# Side-chain requirements for a nanobody against a MarR family regulator

The target was a MarR family transcriptional regulator, possibly represented here by a single domain. The site on it combined a helical face rich in acidic side chains with neighbouring strands that offered a largely nonpolar surface. The binder was a nanobody (VHH) of 126 residues. All structures and binding outcomes described here were predicted by computation, and none was measured in an assay.

Target sequence: MKARPEFRDRAEVDVTVLDALVGRPDDGMTVLELRAHVDADIDDIEDALSNLKADGLIDVNDEGGTLRIYPADRVVPDPTEQPETERSVIDSIRDRLGL

Starting nanobody: QVQLQESGGGLVQAGGSLTLSCAVSGLTSSVRAMGWFRQAPGKEREFVAAISLIFDVTYYTDSVKGRFTISRDNAKNTVFLQMNSLKPEDTAVYYCAAARYSFVINIGRESDYDYWGQGTQVTVSS

The predicted pose of the binder on its target:
């Protein structure tokens, strides 16, 4: 699962980190887990986290002395949600059919 | 090339309060965590408190929880340690330290900190 399109116009490492988080939005990830999932060095990952935090796209929680990073809700697509363009087309078809 | 300057140390009576400051200069974009350590006479240097500069999450050693507060001022690149309800056992040289990686703050291991200040003496009289 990938971050919603409006959040993807940024550095490639930022998007890759954000997509890794969106793939497990309820579990979160540590920095070391991100390092294992993202093909970037740790300095680039830390910079990406700083950029994403500054833009309000991630949050952190301290769970038993371990910092876990989560995507903000607005970044995560609903699994049942279709892109807005596709949803708009579907709604238009329904209206024309009188359903 | 990060430089750290501590200030605010001194002599205080037990039960008193003191605020330590640490000014951070140089290549500050590479610093993602800050911490305070202390060393009492004849003892090893020990972790006191840390803060992530990315997430503003804080961590404290048990003996200072509820009495000490670490905070920062982004506009001035300054980190503070507010020390309340001071005890003679808090007497030590206090060191400011900086780390490149934000994930070290909950470990309390001095080898994870890359830059160090000269230390400032805090003396708590009984």
């Amino acid at each position: 699962m990938k971050a919603r399109p409006e959040f993807r116009d940024r550095a490639e490492v930022d998007v890759t980190v954000l997509d890794a988080l969106v793939g497990r939005p309820d579990d979160g990830m540590t920095v070391l887990e991100l390092r294992a999932h993202v093909d970037a060095d740790i300095d680039d990952i830390e910079d990406a986290l700083s950029n994403l935090k500054a833009d309000g796209l991630i949050d952190v929680n301290d769970e038993g002395g371990t910092l876990r990073i989560y995507p903000a809700d607005r970044v995560v697509p609903d699994p049942t949600e279709q892109p807005e363009t596709e949803r708009s087309v579907i709604d238009s078809i329904r209206d024309r059919l009188g359903l | 090339q990060v430089q750290l300057q501590e200030s605010g140390g001194g002599l205080v009576q037990a039960g008193g309060s003191l605020t330590l400051s640490c000014a951070v200069s140089g290549l500050t974009s590479s610093v993602r965590a800050m911490g305070w350590f202390r060393q009492a006479p004849g003892k090893e240097r020990e972790f006191v408190a840390a803060i992530s500069l990315i997430f503003d999450v804080t961590y404290y050693t048990d003996s200072v929880k509820g009495r000490f507060t670490i905070s920062r001022d982004n506009a001035k690149n300054t980190v503070f340690l507010q020390m309340n309800s001071l005890k003679p056992e808090d007497t030590a040289v206090y060191y400011c330290a900086a780390a490149r990686y934000s994930f070290v703050i909950n470990i309390g291991r001095e080898s994870d900190y890359d830059y160090w200040g000269q230390g400032t003496q805090v003396t708590v009289s009984s």

Residues are numbered sequentially along each chain, not by an antibody scheme. In the starting model, the nanobody's CDR1 and part of CDR3 faced the helical region around target I42, D43, E46 and D47. CDR2 reached from target S50 and K53 to the strand residues I58, V60, L67 and I69, and the CDR3 residue F103 lay against target V31, L32 and I42.

All substitutions were in the nanobody. Each mutant was built from and compared with the current lead, the best design up to that point, and its substitutions were kept only if it became the new lead.

## The loops across the helical face and strands

The first mutant combined S30R in CDR1, S52N in CDR2 and Y101L in CDR3. Neither serine had a steady contact with the target, while Y101 lay against target I42. Predicted binding was stronger, and this mutant became the current lead. L101 kept the contact with I42, R30 grazed target D43 and N52 grazed target L67, although the nanobody's N106 lost its hydrogen bond to the backbone of target G65. Leucine plausibly suited the aliphatic I42, and arginine the acidic surroundings, but their contributions could not be separated.

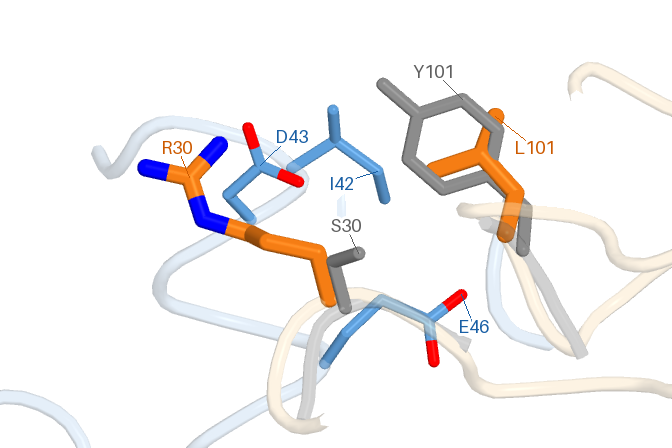
Y101L and S30R beside target I42, D43 and E46, with old side chains in gray, new ones in orange and target residues in blue. Throughout, dashed lines are the polar contacts of just the one model drawn; the discussion ignores those that don't recur across predictions.

R32Y, F55K and I105F then altered all three loops. R32 had formed salt bridges with target D43 and D47 and rested against E46. F55 had contacted target K53, I58 and V60, and I105 had lain along target G65, T66 and L67. The mutant was predicted to bind far more weakly, and it could not be placed reliably on the target. One possible cause was that lysine brought a positive charge to a greasy patch beside the target's own K53.

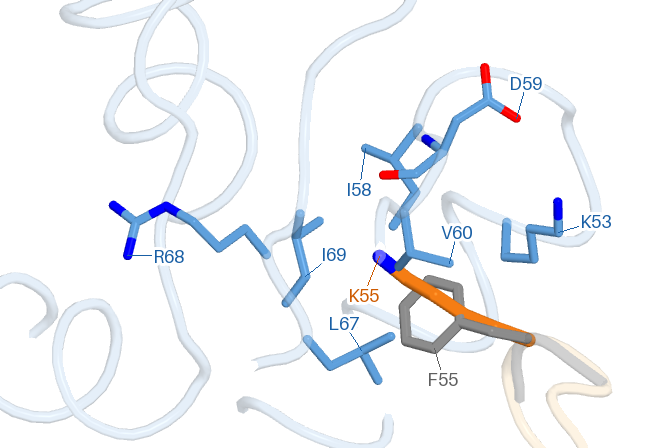
F55K, with the mutant laid onto the earlier design's pose, near target K53, I58, V60 and I69.

Another mutant carried R32P, F55Y and Y59F. Besides the salt-bridging R32 and the ring of F55, it replaced a CDR2 tyrosine that only brushed target L67. Here too, predicted binding was much weaker, with no dependable model of the complex. Proline may have distorted CDR1 while removing its arginine, or the hydroxyl added at position 55 may have been poorly accommodated.

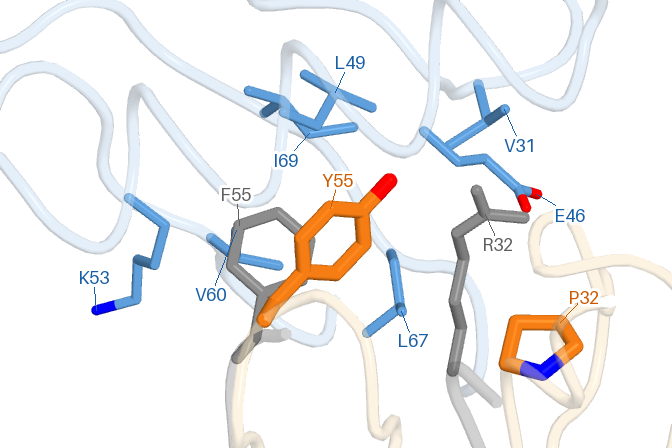
F55Y and R32P, shown with target residues including E46, K53, V60 and I69.

## The acidic helix and the CDR2 contacts

R32N, made alone, exchanged the arginine that paired with target D43 and D47 for a short, neutral amide. Predicted binding was essentially unchanged, and the lead kept R32. N32 hydrogen-bonded to target E46, the nanobody's L101 gained contact with target D43, and its F103 met E46 through both packing and a backbone hydrogen bond. These gains may have offset the lost salt bridges, which, being exposed to water, may have been worth little in the first place.

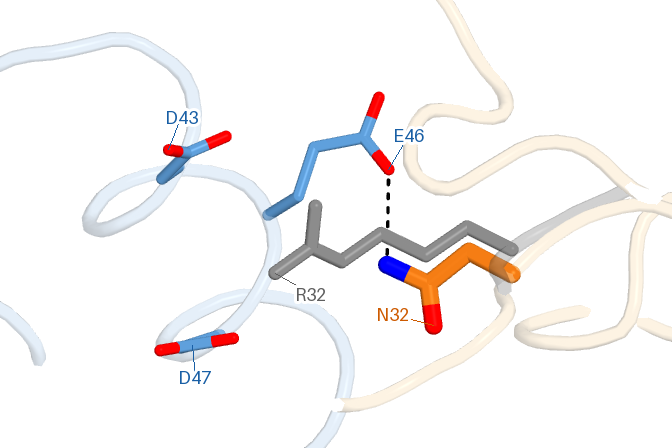
R32N next to target D43, E46 and D47.

In CDR2, V57T replaced a valine that rested on target L67 with a residue of nearly the same shape. The substitution weakened predicted binding. T57 still touched L67, and the nanobody's F103 gained a backbone hydrogen bond to target E46, but its I54 lost contact with target K53. The likely cost lay in swapping a methyl group for a hydroxyl against a leucine, whose side chain offers no hydrogen-bonding partner.

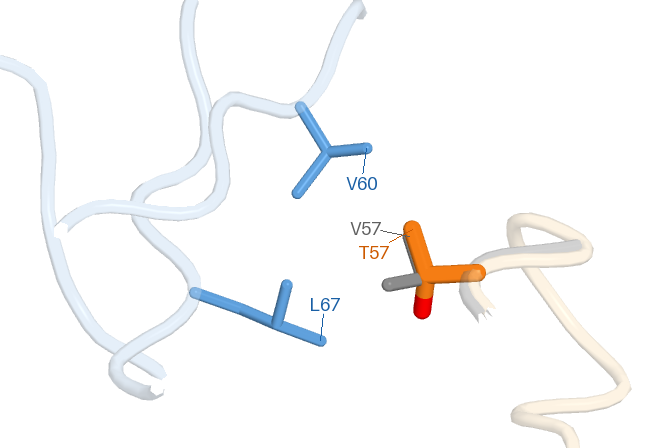
V57T beside target V60 and L67.

R32Y was next combined with I54L and Y59K. I54 had nestled against target L49, S50 and K53, R32 had engaged the acidic helix, and Y59 had skimmed target L67. A large drop in predicted binding followed, and no reliable binding mode emerged. Tyrosine may have been too bulky at position 32, or the different branching of leucine may have fitted the helix poorly, but the lysine could equally have been responsible.

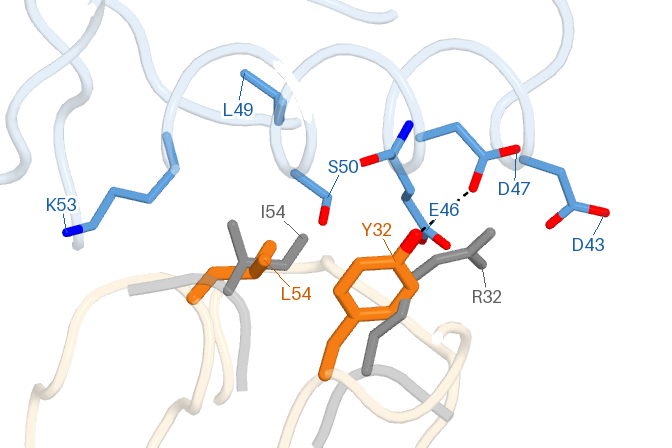
R32Y and I54L along the target helix bearing D43, E46, D47, L49, S50 and K53.

R32N also appeared with F55D and S102K. R32 had held its salt bridges and F55 its nonpolar patch, while S102 in CDR3 had hydrogen-bonded to target E46, in part through the backbone. Predicted binding was far weaker, and the nanobody's position was uncertain. Because R32N alone had been neutral, suspicion fell on the other two substitutions. Aspartate placed a charge against hydrocarbon, and lysine, although opposite in charge to E46, was probably too long to reproduce the close bonding of serine.

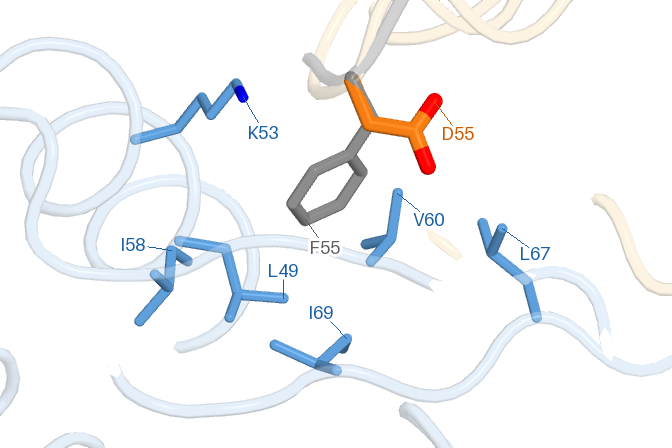
F55D, with the mutant superimposed on the earlier design's pose, among target L49, K53, I58, V60 and I69.

## CDR3 and the nonpolar patch

F55W, R100Y and I105L were made together. F55 had sat on target K53, I58 and V60, R100 had formed a salt bridge with target D43, and I105 had covered target G65 to L67. The calculation gave much weaker binding and no trustworthy arrangement of the two proteins. An oversized ring at position 55 and the loss of a charge pair were both plausible explanations.

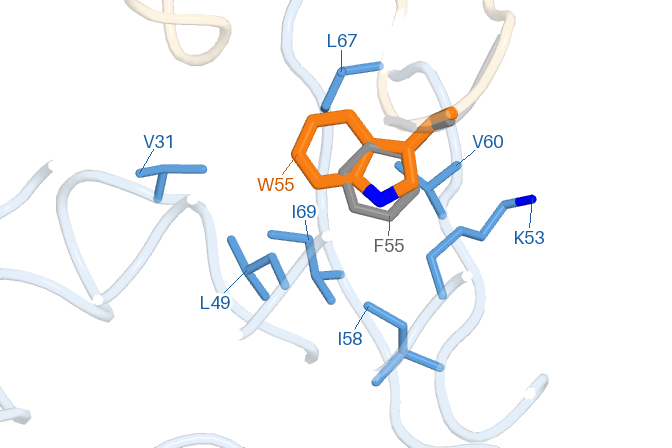
F55W with surrounding target residues, including L49, K53, I58, V60 and I69.

The mutant carrying V104L, I105E and D112E changed only CDR3. Of the original residues, only I105 had touched the target steadily, at G65, T66 and L67. Predicted binding strengthened, and all three substitutions passed into the current lead. None of the new side chains made a lasting contact, so the contacts at these positions did not explain the gain. In this lead the nanobody's F103 lay against target V31, V60, L67 and I69, a different setting from its starting one, but that shift could not be assigned to any one substitution.

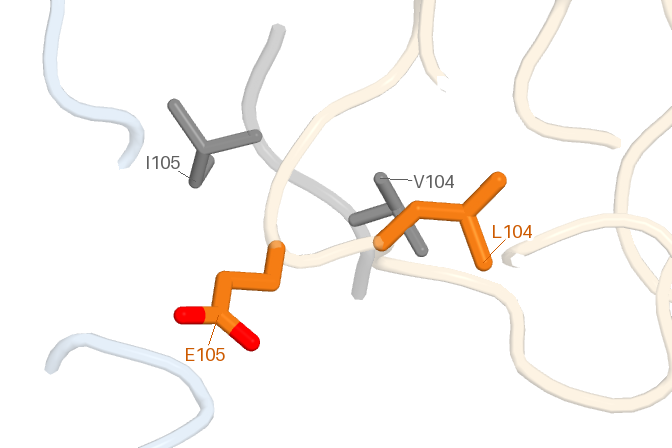
I105E and V104L, with the old binder laid onto the new pose and no target residue close enough to be drawn.

R32E, F55Y and F103R were introduced into that lead. R32 still paired with target D43 and D47, F55 touched target K53, I58, D59 and V60, and F103 occupied the hydrophobic cluster just described. This combination was expected to bind far more weakly and yielded no convincing complex. Each change had a possible cost: glutamate faced like charges, while tyrosine and arginine brought polar or charged groups to mostly nonpolar surfaces.

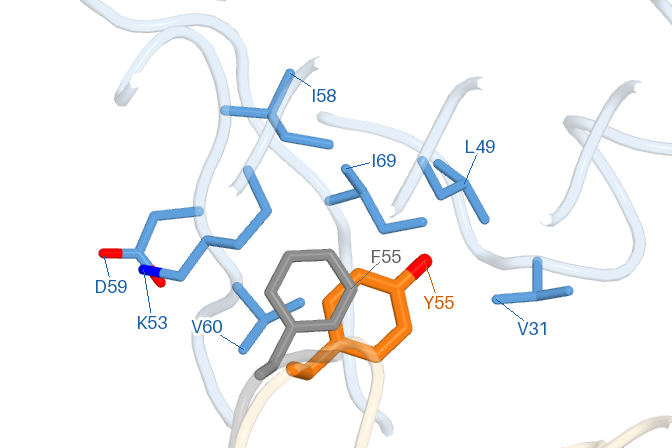
F55Y, with the mutant placed on the earlier design's pose, near target K53, I58, D59, V60 and I69.

I107P changed a CDR3 residue that had no steady contact with the target. The result was stronger predicted binding, and the proline was carried forward in the new lead. P107 also stayed clear of the target. Since proline restricts the backbone, it may have helped hold CDR3 in a shape suited to the site, although the contacts gave no direct evidence of this.

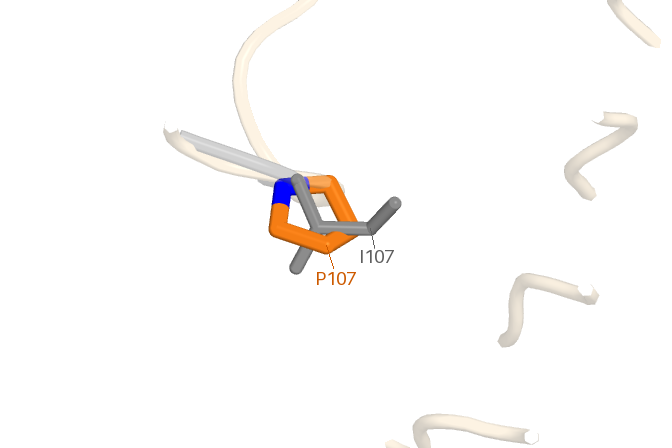
I107P, with no target residue near enough to be drawn.

## The ring at position 55

F55W was then examined alone, enlarging the ring that lay on target K53, I58, D59 and V60. Predicted binding fell sharply. W55 retained K53, I58 and V60 but lost D59. Elsewhere, the nanobody's I54 came away from target L49 and K53, and its L101 from target E46. The larger indole apparently could not fit without disturbing neighbouring contacts.

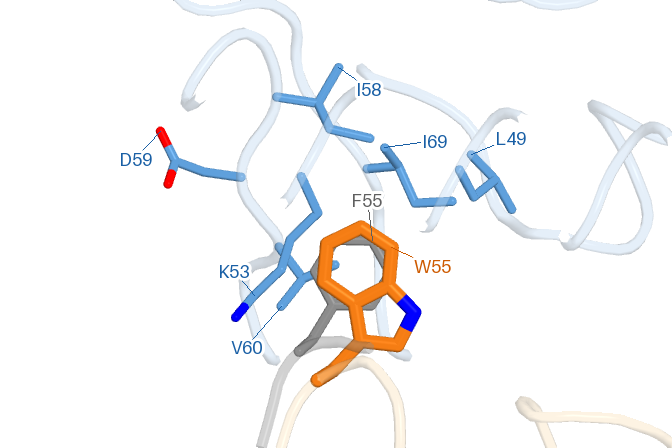
F55W against target L49, K53, I58, D59, V60 and I69.

F55Y added only a hydroxyl to the same phenylalanine, in the same patch. Binding was predicted to be far weaker, and the complex could no longer be modelled with confidence. The hydroxyl may have crowded the site or been buried without a partner. A snug, nonpolar site would account for both aromatic replacements, and would also fit the results of the mutants containing lysine or aspartate there.

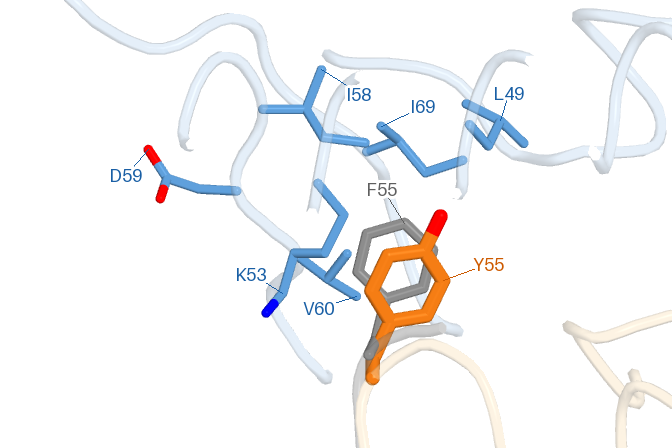
F55Y against target L49, K53, I58, D59, V60 and I69.

## The rim near target D43 and E46

R30I replaced a CDR1 arginine that, in the current lead, formed a salt bridge with target D43. Predicted binding stayed about the same, so R30 was retained. I30 made no steady contact, and the nanobody's L101 lost its packing against target I42. The salt bridge therefore seemed to add little, perhaps because R32 already engaged D43.

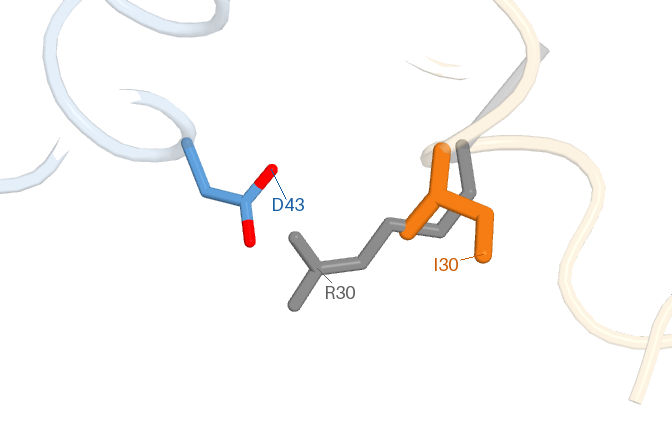
R30I near target D43.

R30D was combined with Y59F and S102K, affecting the salt bridge to target D43, the glancing contact with target L67 and the hydrogen bonds to target E46, respectively. The mutant showed much weaker predicted binding and had no well-defined position on the target. Merely losing R30 had been tolerated, so repulsion between D30 and the acidic helix, or loss of the small serine, offered likelier explanations. An effect of Y59F could not be excluded.

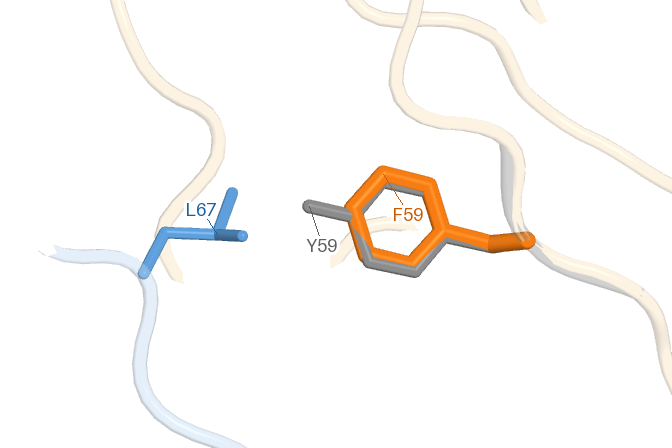
Y59F, with the mutant overlaid on the earlier design's pose, beside target L67.

R32L, Y59L and S102E replaced the arginine paired with target D43 and D47, the tyrosine at the edge of target L67, and the serine bonded to target E46. Predicted binding dropped steeply, leaving no credible model of the complex. E102 would have set a carboxylate against E46, and L32 could not hydrogen-bond through its side chain. As with lysine, the length of the residue at position 102 may also have mattered, although neither replacement was tested alone.

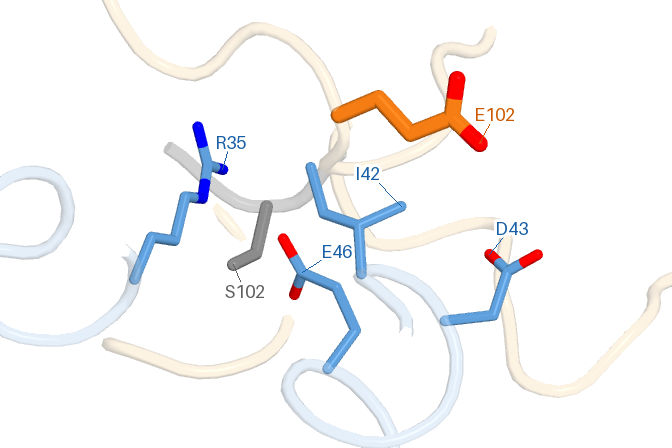
S102E, with the mutant laid onto the earlier design's pose, near target R35, I42, D43 and E46.

R30Y, F55W and R100S were also combined. R30 had paired with target D43, F55 had covered its usual patch, and R100 by now touched target E46 only lightly. Predicted binding was far weaker than that of the current lead. Neither Y30 nor S100 made a steady contact. W55 touched target K53, I58, D59 and V60, yet the nanobody's I54 lost target L49 and its L101 lost target E46. Both losses had also occurred with F55W alone, suggesting that the tryptophan could account for much of the decline.

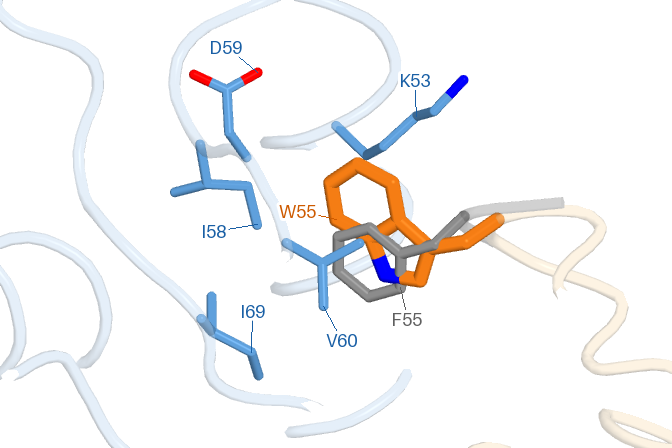
F55W beside target K53, I58, D59, V60 and I69.

## The resulting interface

The best design overall carried S30R, S52N, Y101L, V104L, I105E, I107P and D112E. Its predicted binding was far stronger than that of the starting nanobody, and its interface was modelled with confidence.

Final nanobody: QVQLQESGGGLVQAGGSLTLSCAVSGLTSRVRAMGWFRQAPGKEREFVAAINLIFDVTYYTDSVKGRFTISRDNAKNTVFLQMNSLKPEDTAVYYCAAARLSFLENPGRESEYDYWGQGTQVTVSS

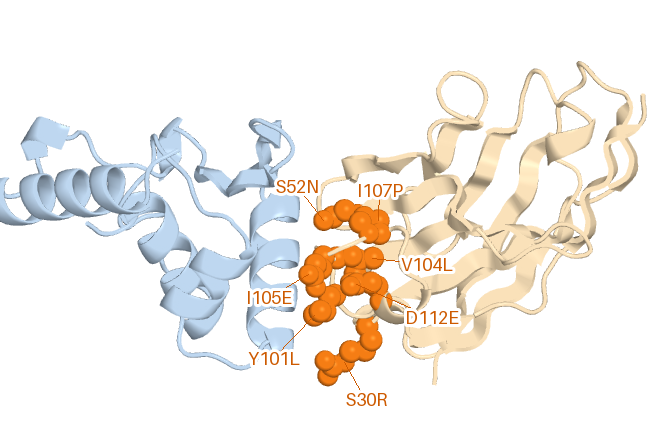
The whole final complex, with the target in pale blue, the nanobody in pale orange and the side chains that differ from the start as orange spheres.

The predictions favored a closely fitted nonpolar core. The clearest preference was for phenylalanine at nanobody position 55, against target K53, I58, D59 and V60, and for valine over threonine at position 57, against target L67. The nanobody's I54 on target L49, S50 and K53, its L101 on target I42 and E46, and its F103 on target V31, V60, L67 and I69 completed this packing, though none was varied alone.

On the acidic helix, the favored design kept a small hydrogen-bonding serine at position 102 for target E46, with arginines at 30 and 32 facing target D43 and, for R32, D47. Either arginine could be exchanged singly, for isoleucine at 30 or asparagine at 32, with little predicted effect. Away from the target, the predictions favored proline at position 107 of CDR3.

They argued most directly against larger or more polar rings at position 55 and a hydroxyl at 57. Less certainly, because the evidence came from combined substitutions, they disfavored charges at 55 and 103, long charged side chains at 102, and acidic residues facing the target's acidic helix.